# Fitting a nanobody to a Pseudomonas response regulator

The starting design is a nanobody that rests its three binding loops (CDRs) and part of its framework against a mostly helical surface of the target, a DNA-binding response regulator from an unclassified Pseudomonas. All structures and binding effects here are computed, and none has been tested experimentally.

Target sequence: MQEREHTRKRPGRTTPREFEVLKLVLLGYSNKDIAQQLGISDYTARDHVSALLKKNQVKNRAQLIALHVSGSRKKKLEHPYI

Starting binder: QVQLVESGGGLVQAGGSLRLSCAASGRTSSILATGWFRQAPGKEREFVAVVNRRGTITDYAHSVKGRFTISRDNAKNTVYLQMNSLKPEDTAVYYCAVLAAVSSDGLEVYWGQGTQVTVSS

Predicted starting complex, target first:
């Protein structure tokens, strides 16, 4: 089957707000910048970022970025470096 | 929507250096991050390095940390991989990839065609 449309929409259980946070994290915005840009508290932004890291089974923003650039959603991840 | 051209590969002696370039064109404002990956004969493609668009976050595979440096020149829409202290084990096809926002809720990855790096003893 030829998949002309490799574009992935939002990940399955990601809300619109979570996706906005994901994009800002991938761009390198701090939690404070995310909070300011989205009109939420620093605490709420931090909780969103932490939830994204947990959901993607990565330890930090750099690993989150590497995961998404690799293009794998269901890759077996012990760590991005194996 | 985004096209990538790698360059800078070639043959180099162990201990030498190379600088790879990944030039992006098209909808470059949609790029969120760029990474380098490599694939040696008979092995799976592996992560090498990543940098976000703002240049504030970088990461490296353990095997290259301290020897390779990823950097970005936003004026040229180009990401570089400076490879120092090269070893025969670094021999591979090197690919760049970009993560792009393609809609209000979509992400896409675009890959280059790769550039060969061969490190001789």
């Amino acid at each position: 089957m030829q998949e002309r449309e490799h574009t992935r929409k939002r990940p399955g259980r990601t809300t619109p707000r979570e996706f906005e946070v994901l994009k800002l994290v991938l761009l390198g915005y701090s939690n404070k910048d995310i909070a300011q840009q989205l009109g939420i508290s620093d605490y709420t932004a931090r909780d969103h970022v932490s939830a994204l890291l947990k959901k993607n089974q990565v330890k930090n923003r750099a690993q989150l970025i590497a995961l998404h650039v690799s293009g794998s959603r269901k890759k077996k991840l012990e760590h991005p470096y194996i | 929507q985004v096209q990538l051209v790698e360059s800078g590969g070639g043959l180099v002696q162990a201990g030498g250096s190379l600088r790879l370039s990944c030039a992006a064109s098209g909808r470059t404002s949609s790029i969120l991050a760029t990474g380098w990956f490599r694939q040696a004969p008979g092995k799976e493609r592996e992560f090498v390095a990543v940098v976000n668009r703002r240049g504030t976050i970088t990461d490296y595979a353990h095997s290259v940390k301290g020897r390779f440096t990823i950097s970005r020149d936003n004026a040229k829409n180009t990401v570089y991989l400076q490879m120092n202290s090269l070893k025969p084990e670094d021999t591979a096809v090197y690919y760049c990839a970009v993560l792009a926002a393609v809609s209000s809720d979509g992400l896409e990855v675009y890959w280059g065609q790769g550039t060969q790096v061969t490190v001789s003893s």

Numbering runs sequentially along each chain, without an antibody scheme. CDR1 and CDR2 meet around target Leu27, CDR2 and the framework cover the stretch from target Arg61 to Ser70, and CDR3 reaches target Phe19, His68 and Val69. Every substitution is in the binder, and each variant is compared with the running best.

## Around target Leu26 and Val69

Is a colleague right to suspect that Leu32 to Trp binds more poorly than the starting design? Yes, predicted binding is weaker, so leucine stays. This CDR1 residue lies against target Leu26 and Leu27. Tryptophan keeps both and adds target Lys23, but binder Leu99 loses target Leu26, suggesting that the bulky ring disturbs nearby packing.

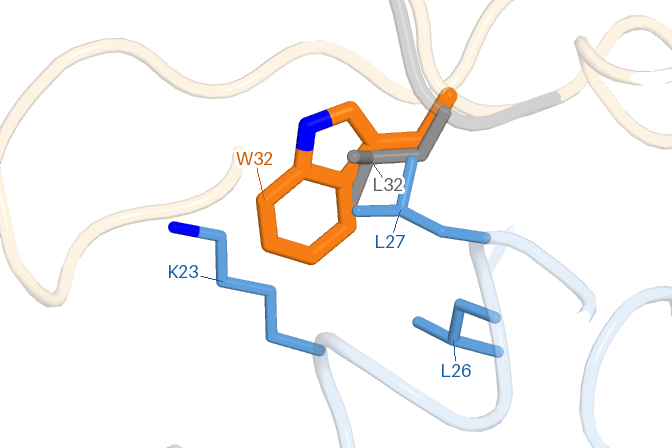
Leu32 to Trp beside target Lys23, Leu26 and Leu27, with the old side chain gray, the new one orange and target residues blue. Only one of the repeated predictions is pictured each time, with dashes for its possible hydrogen bonds; some don't hold up in repeat predictions, and the text doesn't count them.

Does Leu99 to Val, in CDR3, weaken the interaction? No, the modelled interaction tightens, and this becomes the running best. Valine keeps target His68 and Val69 but gives up target Leu26, while binder Leu32 gains target Lys23. A shorter hydrophobic side chain may let the surfaces settle together more comfortably.

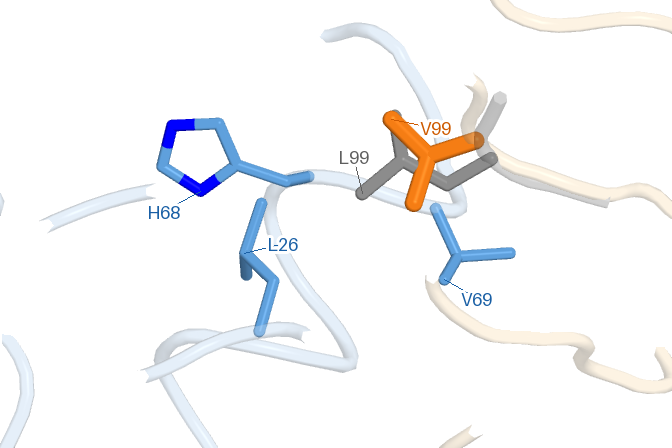
Leu99 to Val, with target Leu26, His68 and Val69.

Is the interaction likely to be reinforced by Val109 to Thr, also in CDR3? Yes, it is predicted to strengthen, and threonine is carried forward. Valine simply rests against target Val69 and Gly71. Threonine still touches Gly71 and hydrogen-bonds to the target backbone at His68, Val69 and Gly71. Similar in shape but bearing a hydroxyl, it probably satisfies polar groups that valine cannot.

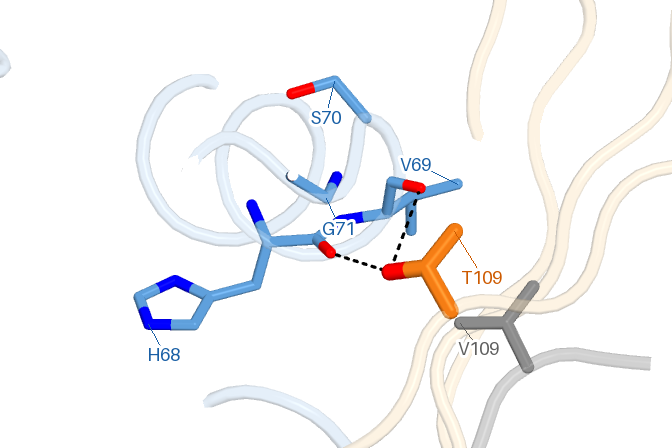
Val109 to Thr, with target His68, Val69, Ser70 and Gly71.

## Along the target helix from Phe19 to Leu27

Would you call Leu107 to Phe beneficial, detrimental or neutral? Neutral, by prediction, so leucine remains. This CDR3 residue touches target Phe19 and His68, whereas the ring keeps Phe19 and trades His68 for target Leu22, Lys23 and Leu26. The gains and the loss may cancel.

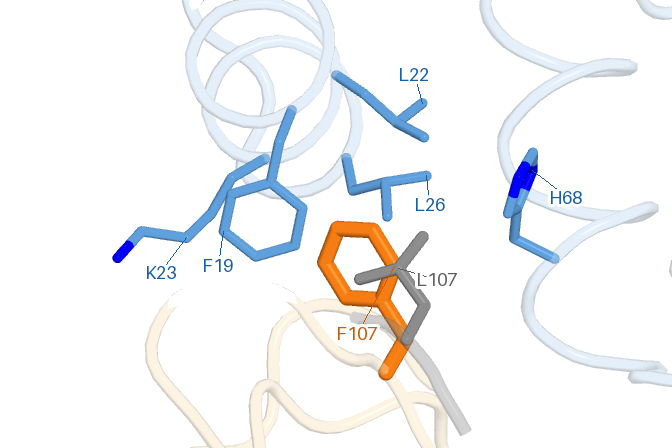
Leu107 to Phe, with target Phe19, Leu22, Lys23, Leu26 and His68.

Does Asn52 to Ser, in CDR2, make the binder stick better? Yes, computed binding improves, and serine joins the running best. Asparagine hydrogen-bonds to the backbone of target Leu27 and touches both Leu27 and Gly28. Serine retains only the Leu27 packing, while binder Ile57 now reaches target Gly28. The smaller residue may let the loop seat well enough to outweigh the lost bond.

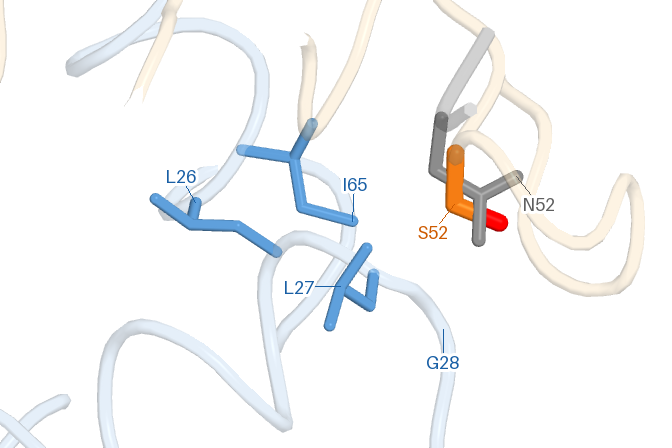
Asn52 to Ser, with target Leu26, Leu27, Gly28 and Ile65.

With Ser52 in place, is it true that Leu107 to Phe binds more poorly? No, predicted binding is comparable, and leucine is again retained. Leucine now reaches target Leu22 as well as Phe19, so the ring just exchanges target His68 for Lys23 and Leu26. Binder Ser52 also slips off target Leu27.

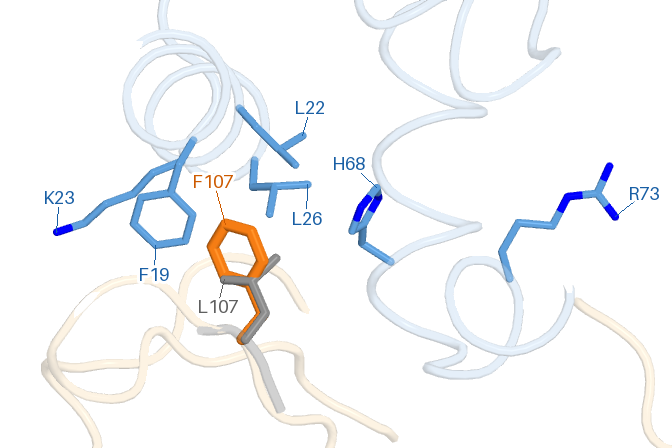
Leu107 to Phe, with target Phe19, Leu22, Lys23, Leu26, His68 and Arg73.

## The middle of CDR3

Does Ser104 to Phe weaken the interaction? No, it is essentially unaffected in the model, and serine stays. Both residues only graze target Phe19, so the ring apparently finds little to cover. Binder Ser52 loses target Leu27 and binder Leu107 loses target Leu22, without evident cost.

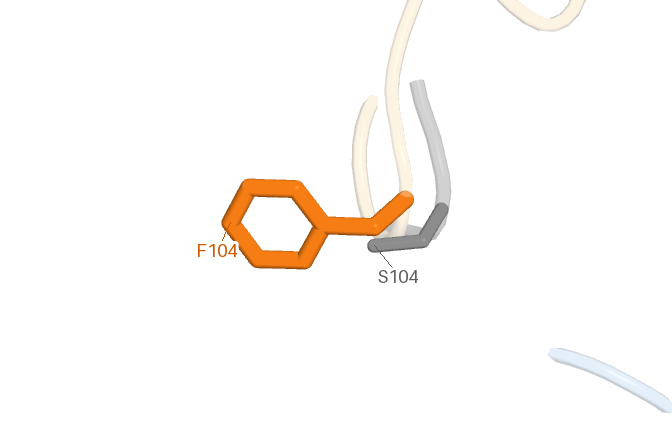
Ser104 to Phe, with no target residue close enough to draw.

Is Ser103 to Thr likely to reinforce binding? No, binding is expected to stay as it is, and the substitution is set aside. Either residue scarcely meets target Phe19, so the extra methyl group presumably has no partner.

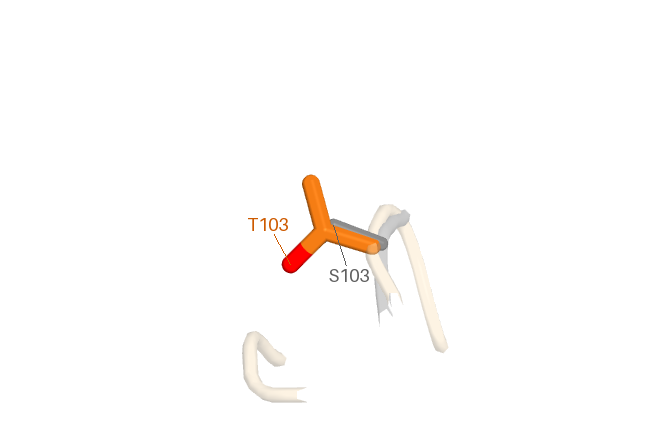
Ser103 to Thr, with no target residue near enough to show.

## CDR2 and CDR3 against the target helix

Is Ser52 to Tyr beneficial, detrimental or neutral? Strongly detrimental, according to the prediction, so serine stays. Serine sits against target Leu27, but the tyrosine variant cannot be placed reliably, leaving no new contacts to interpret. A large ring plausibly does not fit here.

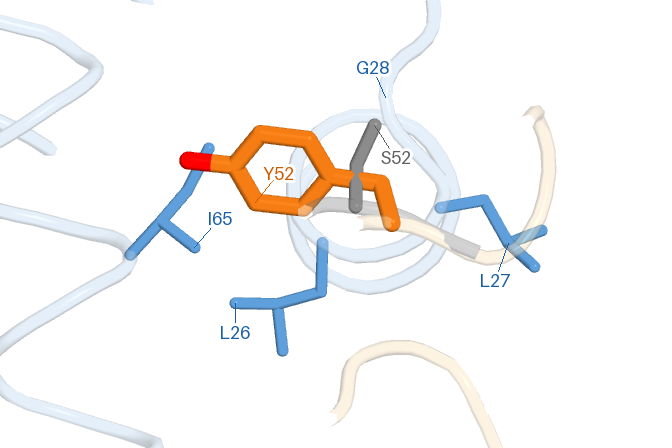
Ser52 to Tyr, with target Leu26, Leu27, Gly28 and Ile65.

Does Arg53 to Met give the binder a better grip? No, predicted binding stays roughly where it was, and arginine is kept. Both side chains lean on target Leu27, suggesting that the charge matters little. Binder Leu107 loses its contact with target Leu22.

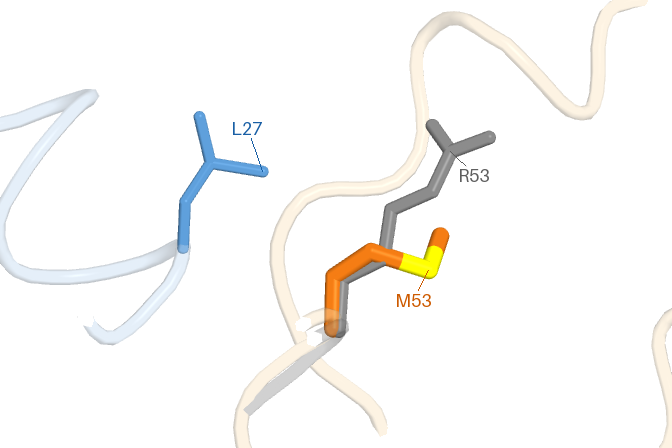
Arg53 to Met, with target Leu27.

Would a colleague be right to expect poorer binding from Arg53 to Ala? No, computed binding is comparable, and the running best stands. Alanine only brushes target Leu26 and Leu27, and binder Leu107 again loses target Leu22. Arginine's packing against Leu27 therefore seems dispensable too.

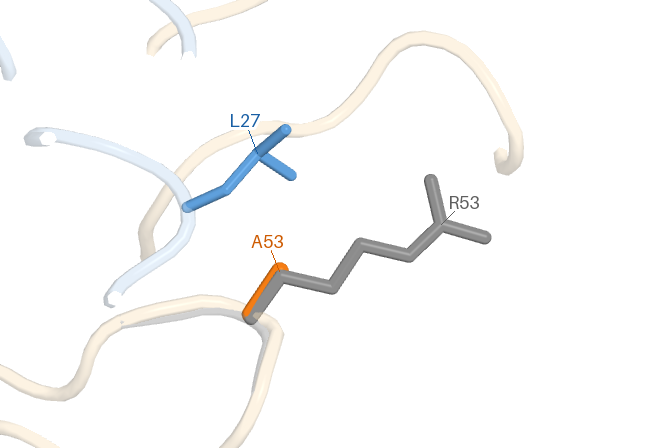
Arg53 to Ala, with target Leu27.

Does Gly106 to Lys, in CDR3, loosen the interaction? No, the prediction is essentially unchanged, and glycine remains. Both residues make only glancing contact with target Phe19, and the added charge probably stays in solvent.

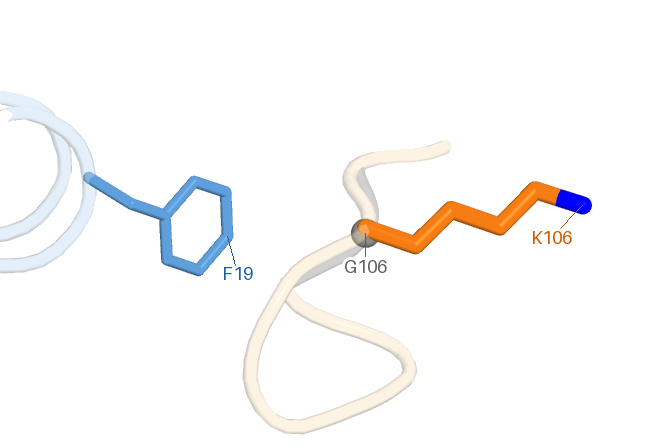
Gly106 to Lys, with target Phe19.

Is the interaction likely to be reinforced by Ser52 to Gly? No, it is predicted to be undermined, so serine is retained. Where serine packs against target Leu27, glycine hardly reaches it or target Leu26, and binder Leu107 loses target Leu22. Neutral variants lose these contacts too, so they cannot fully explain the result. Glycine's flexibility may also make the loop harder to hold in place.

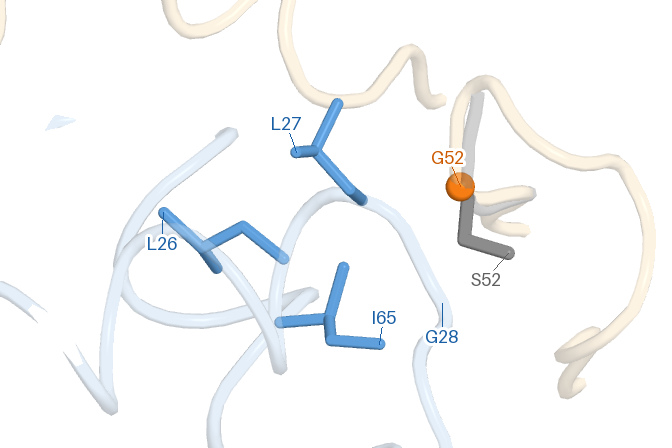
Ser52 to Gly, with target Leu26, Leu27, Gly28 and Ile65.

Which word suits Ser104 to Gly: beneficial, detrimental or neutral? Neutral in the model, and it is not adopted. Serine's faint touch on target Phe19 disappears, while binder Asp105 gains that residue and binder Leu107 gains target Leu26. CDR3 seems to rearrange without net benefit.

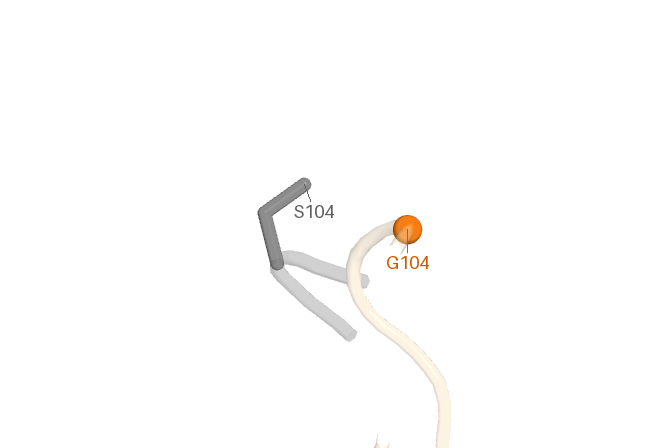
Ser104 to Gly, with the old binder laid onto the new pose and no target residue close enough to draw.

## Near target Tyr29, and back across CDR3

Does Arg54 to Thr, in CDR2, help the binder stick? No, predicted binding is about level, and arginine stays. Both residues touch target Leu27 and Tyr29 and make a backbone-to-backbone hydrogen bond with Leu27. Threonine gives up target Gly28 and a salt bridge to target Asp33, but adds a hydrogen bond to the Leu27 backbone, which may compensate.

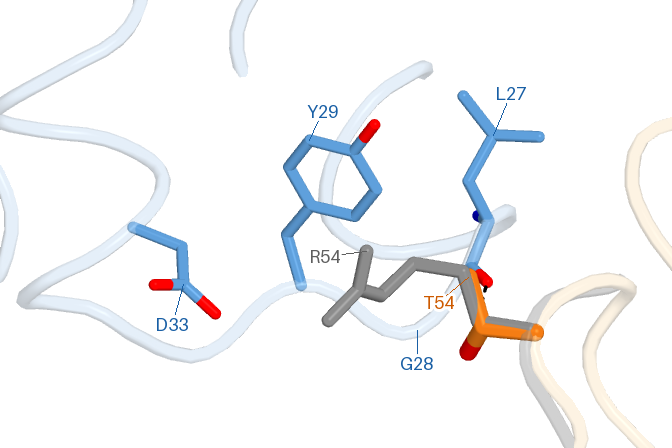
Arg54 to Thr, with target Leu27, Gly28, Tyr29 and Asp33.

Is it true that Val99 to Tyr binds more poorly than the running best? Yes, predicted binding is far weaker, so valine remains. Tyrosine keeps target His68 and Val69 and adds target Leu26. However, binder Thr109 loses its hydrogen bond to target Gly71, and binder Ser52 and Leu107 part from target Leu27 and Leu22, respectively. The ring may wedge the surfaces apart, consistent with valine also outdoing leucine here.

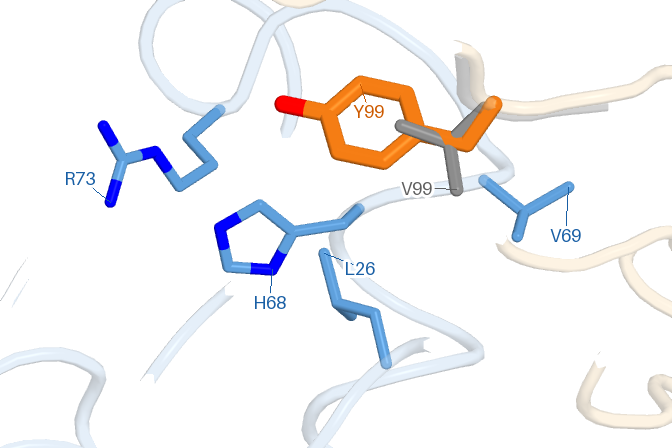
Val99 to Tyr, with target Leu26, His68, Val69 and Arg73.

Does Ser104 to Asp weaken the interaction? No, the computed interaction is much the same, and serine is kept. Aspartate, like serine, only skims target Phe19, so this position appears indifferent to negative charge as well as size.

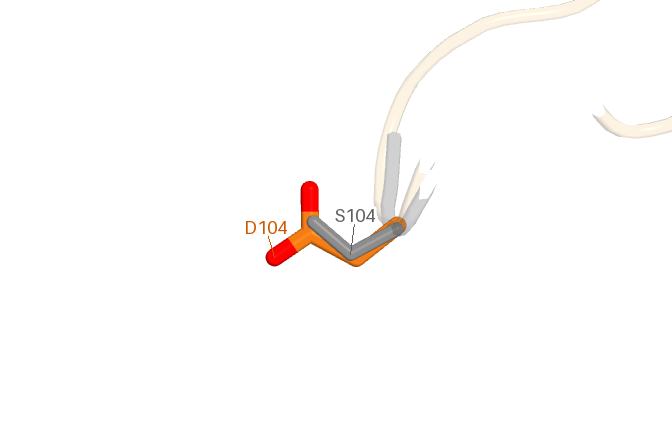
Ser104 to Asp, with no target residue near enough to show.

## The whole interface

The best design overall combines Leu99 to Val, Val109 to Thr and Asn52 to Ser. It is predicted to bind far better than the starting design, with a confidently modelled interface.

Final binder: QVQLVESGGGLVQAGGSLRLSCAASGRTSSILATGWFRQAPGKEREFVAVVSRRGTITDYAHSVKGRFTISRDNAKNTVYLQMNSLKPEDTAVYYCAVVAAVSSDGLETYWGQGTQVTVSS

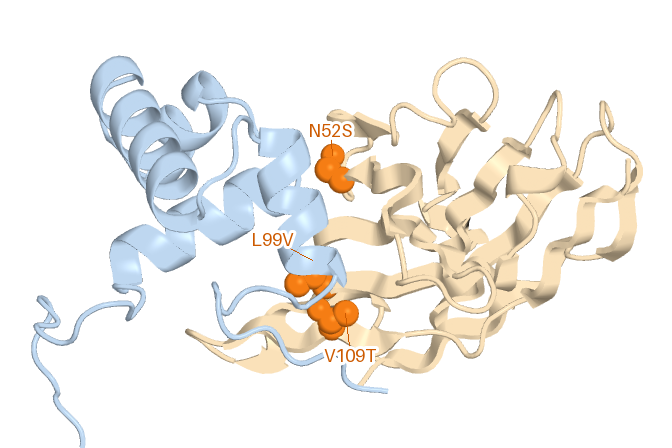
The final complex, with the target pale blue, the binder pale orange and the side chains that differ from the start as orange spheres.

The predictions favor a compact hydrophobic residue at binder position 99, against target His68 and Val69, and a threonine at 109 that can hydrogen-bond to the neighboring target backbone. Beside target Leu27, they favor a small side chain at binder position 52, where serine beats asparagine, tyrosine and glycine, and leucine over tryptophan at 32.

Binder position 107 accepts leucine or phenylalanine against target Phe19, and binder position 54 keeps its backbone hydrogen bond with either arginine or threonine. Binder Phe37, Phe47, Val50 and Ile57 provide hydrophobic cover between target Arg61 and Ser70, although no variant tests them. The substitutions tried at binder positions 53, 103, 104 and 106 make little predicted difference.

What the models discourage is a large aromatic ring at binder position 32, 52 or 99, or removing the side chain at 52. They favor a close fit with well-placed hydrogen bonds over simply touching more of the target.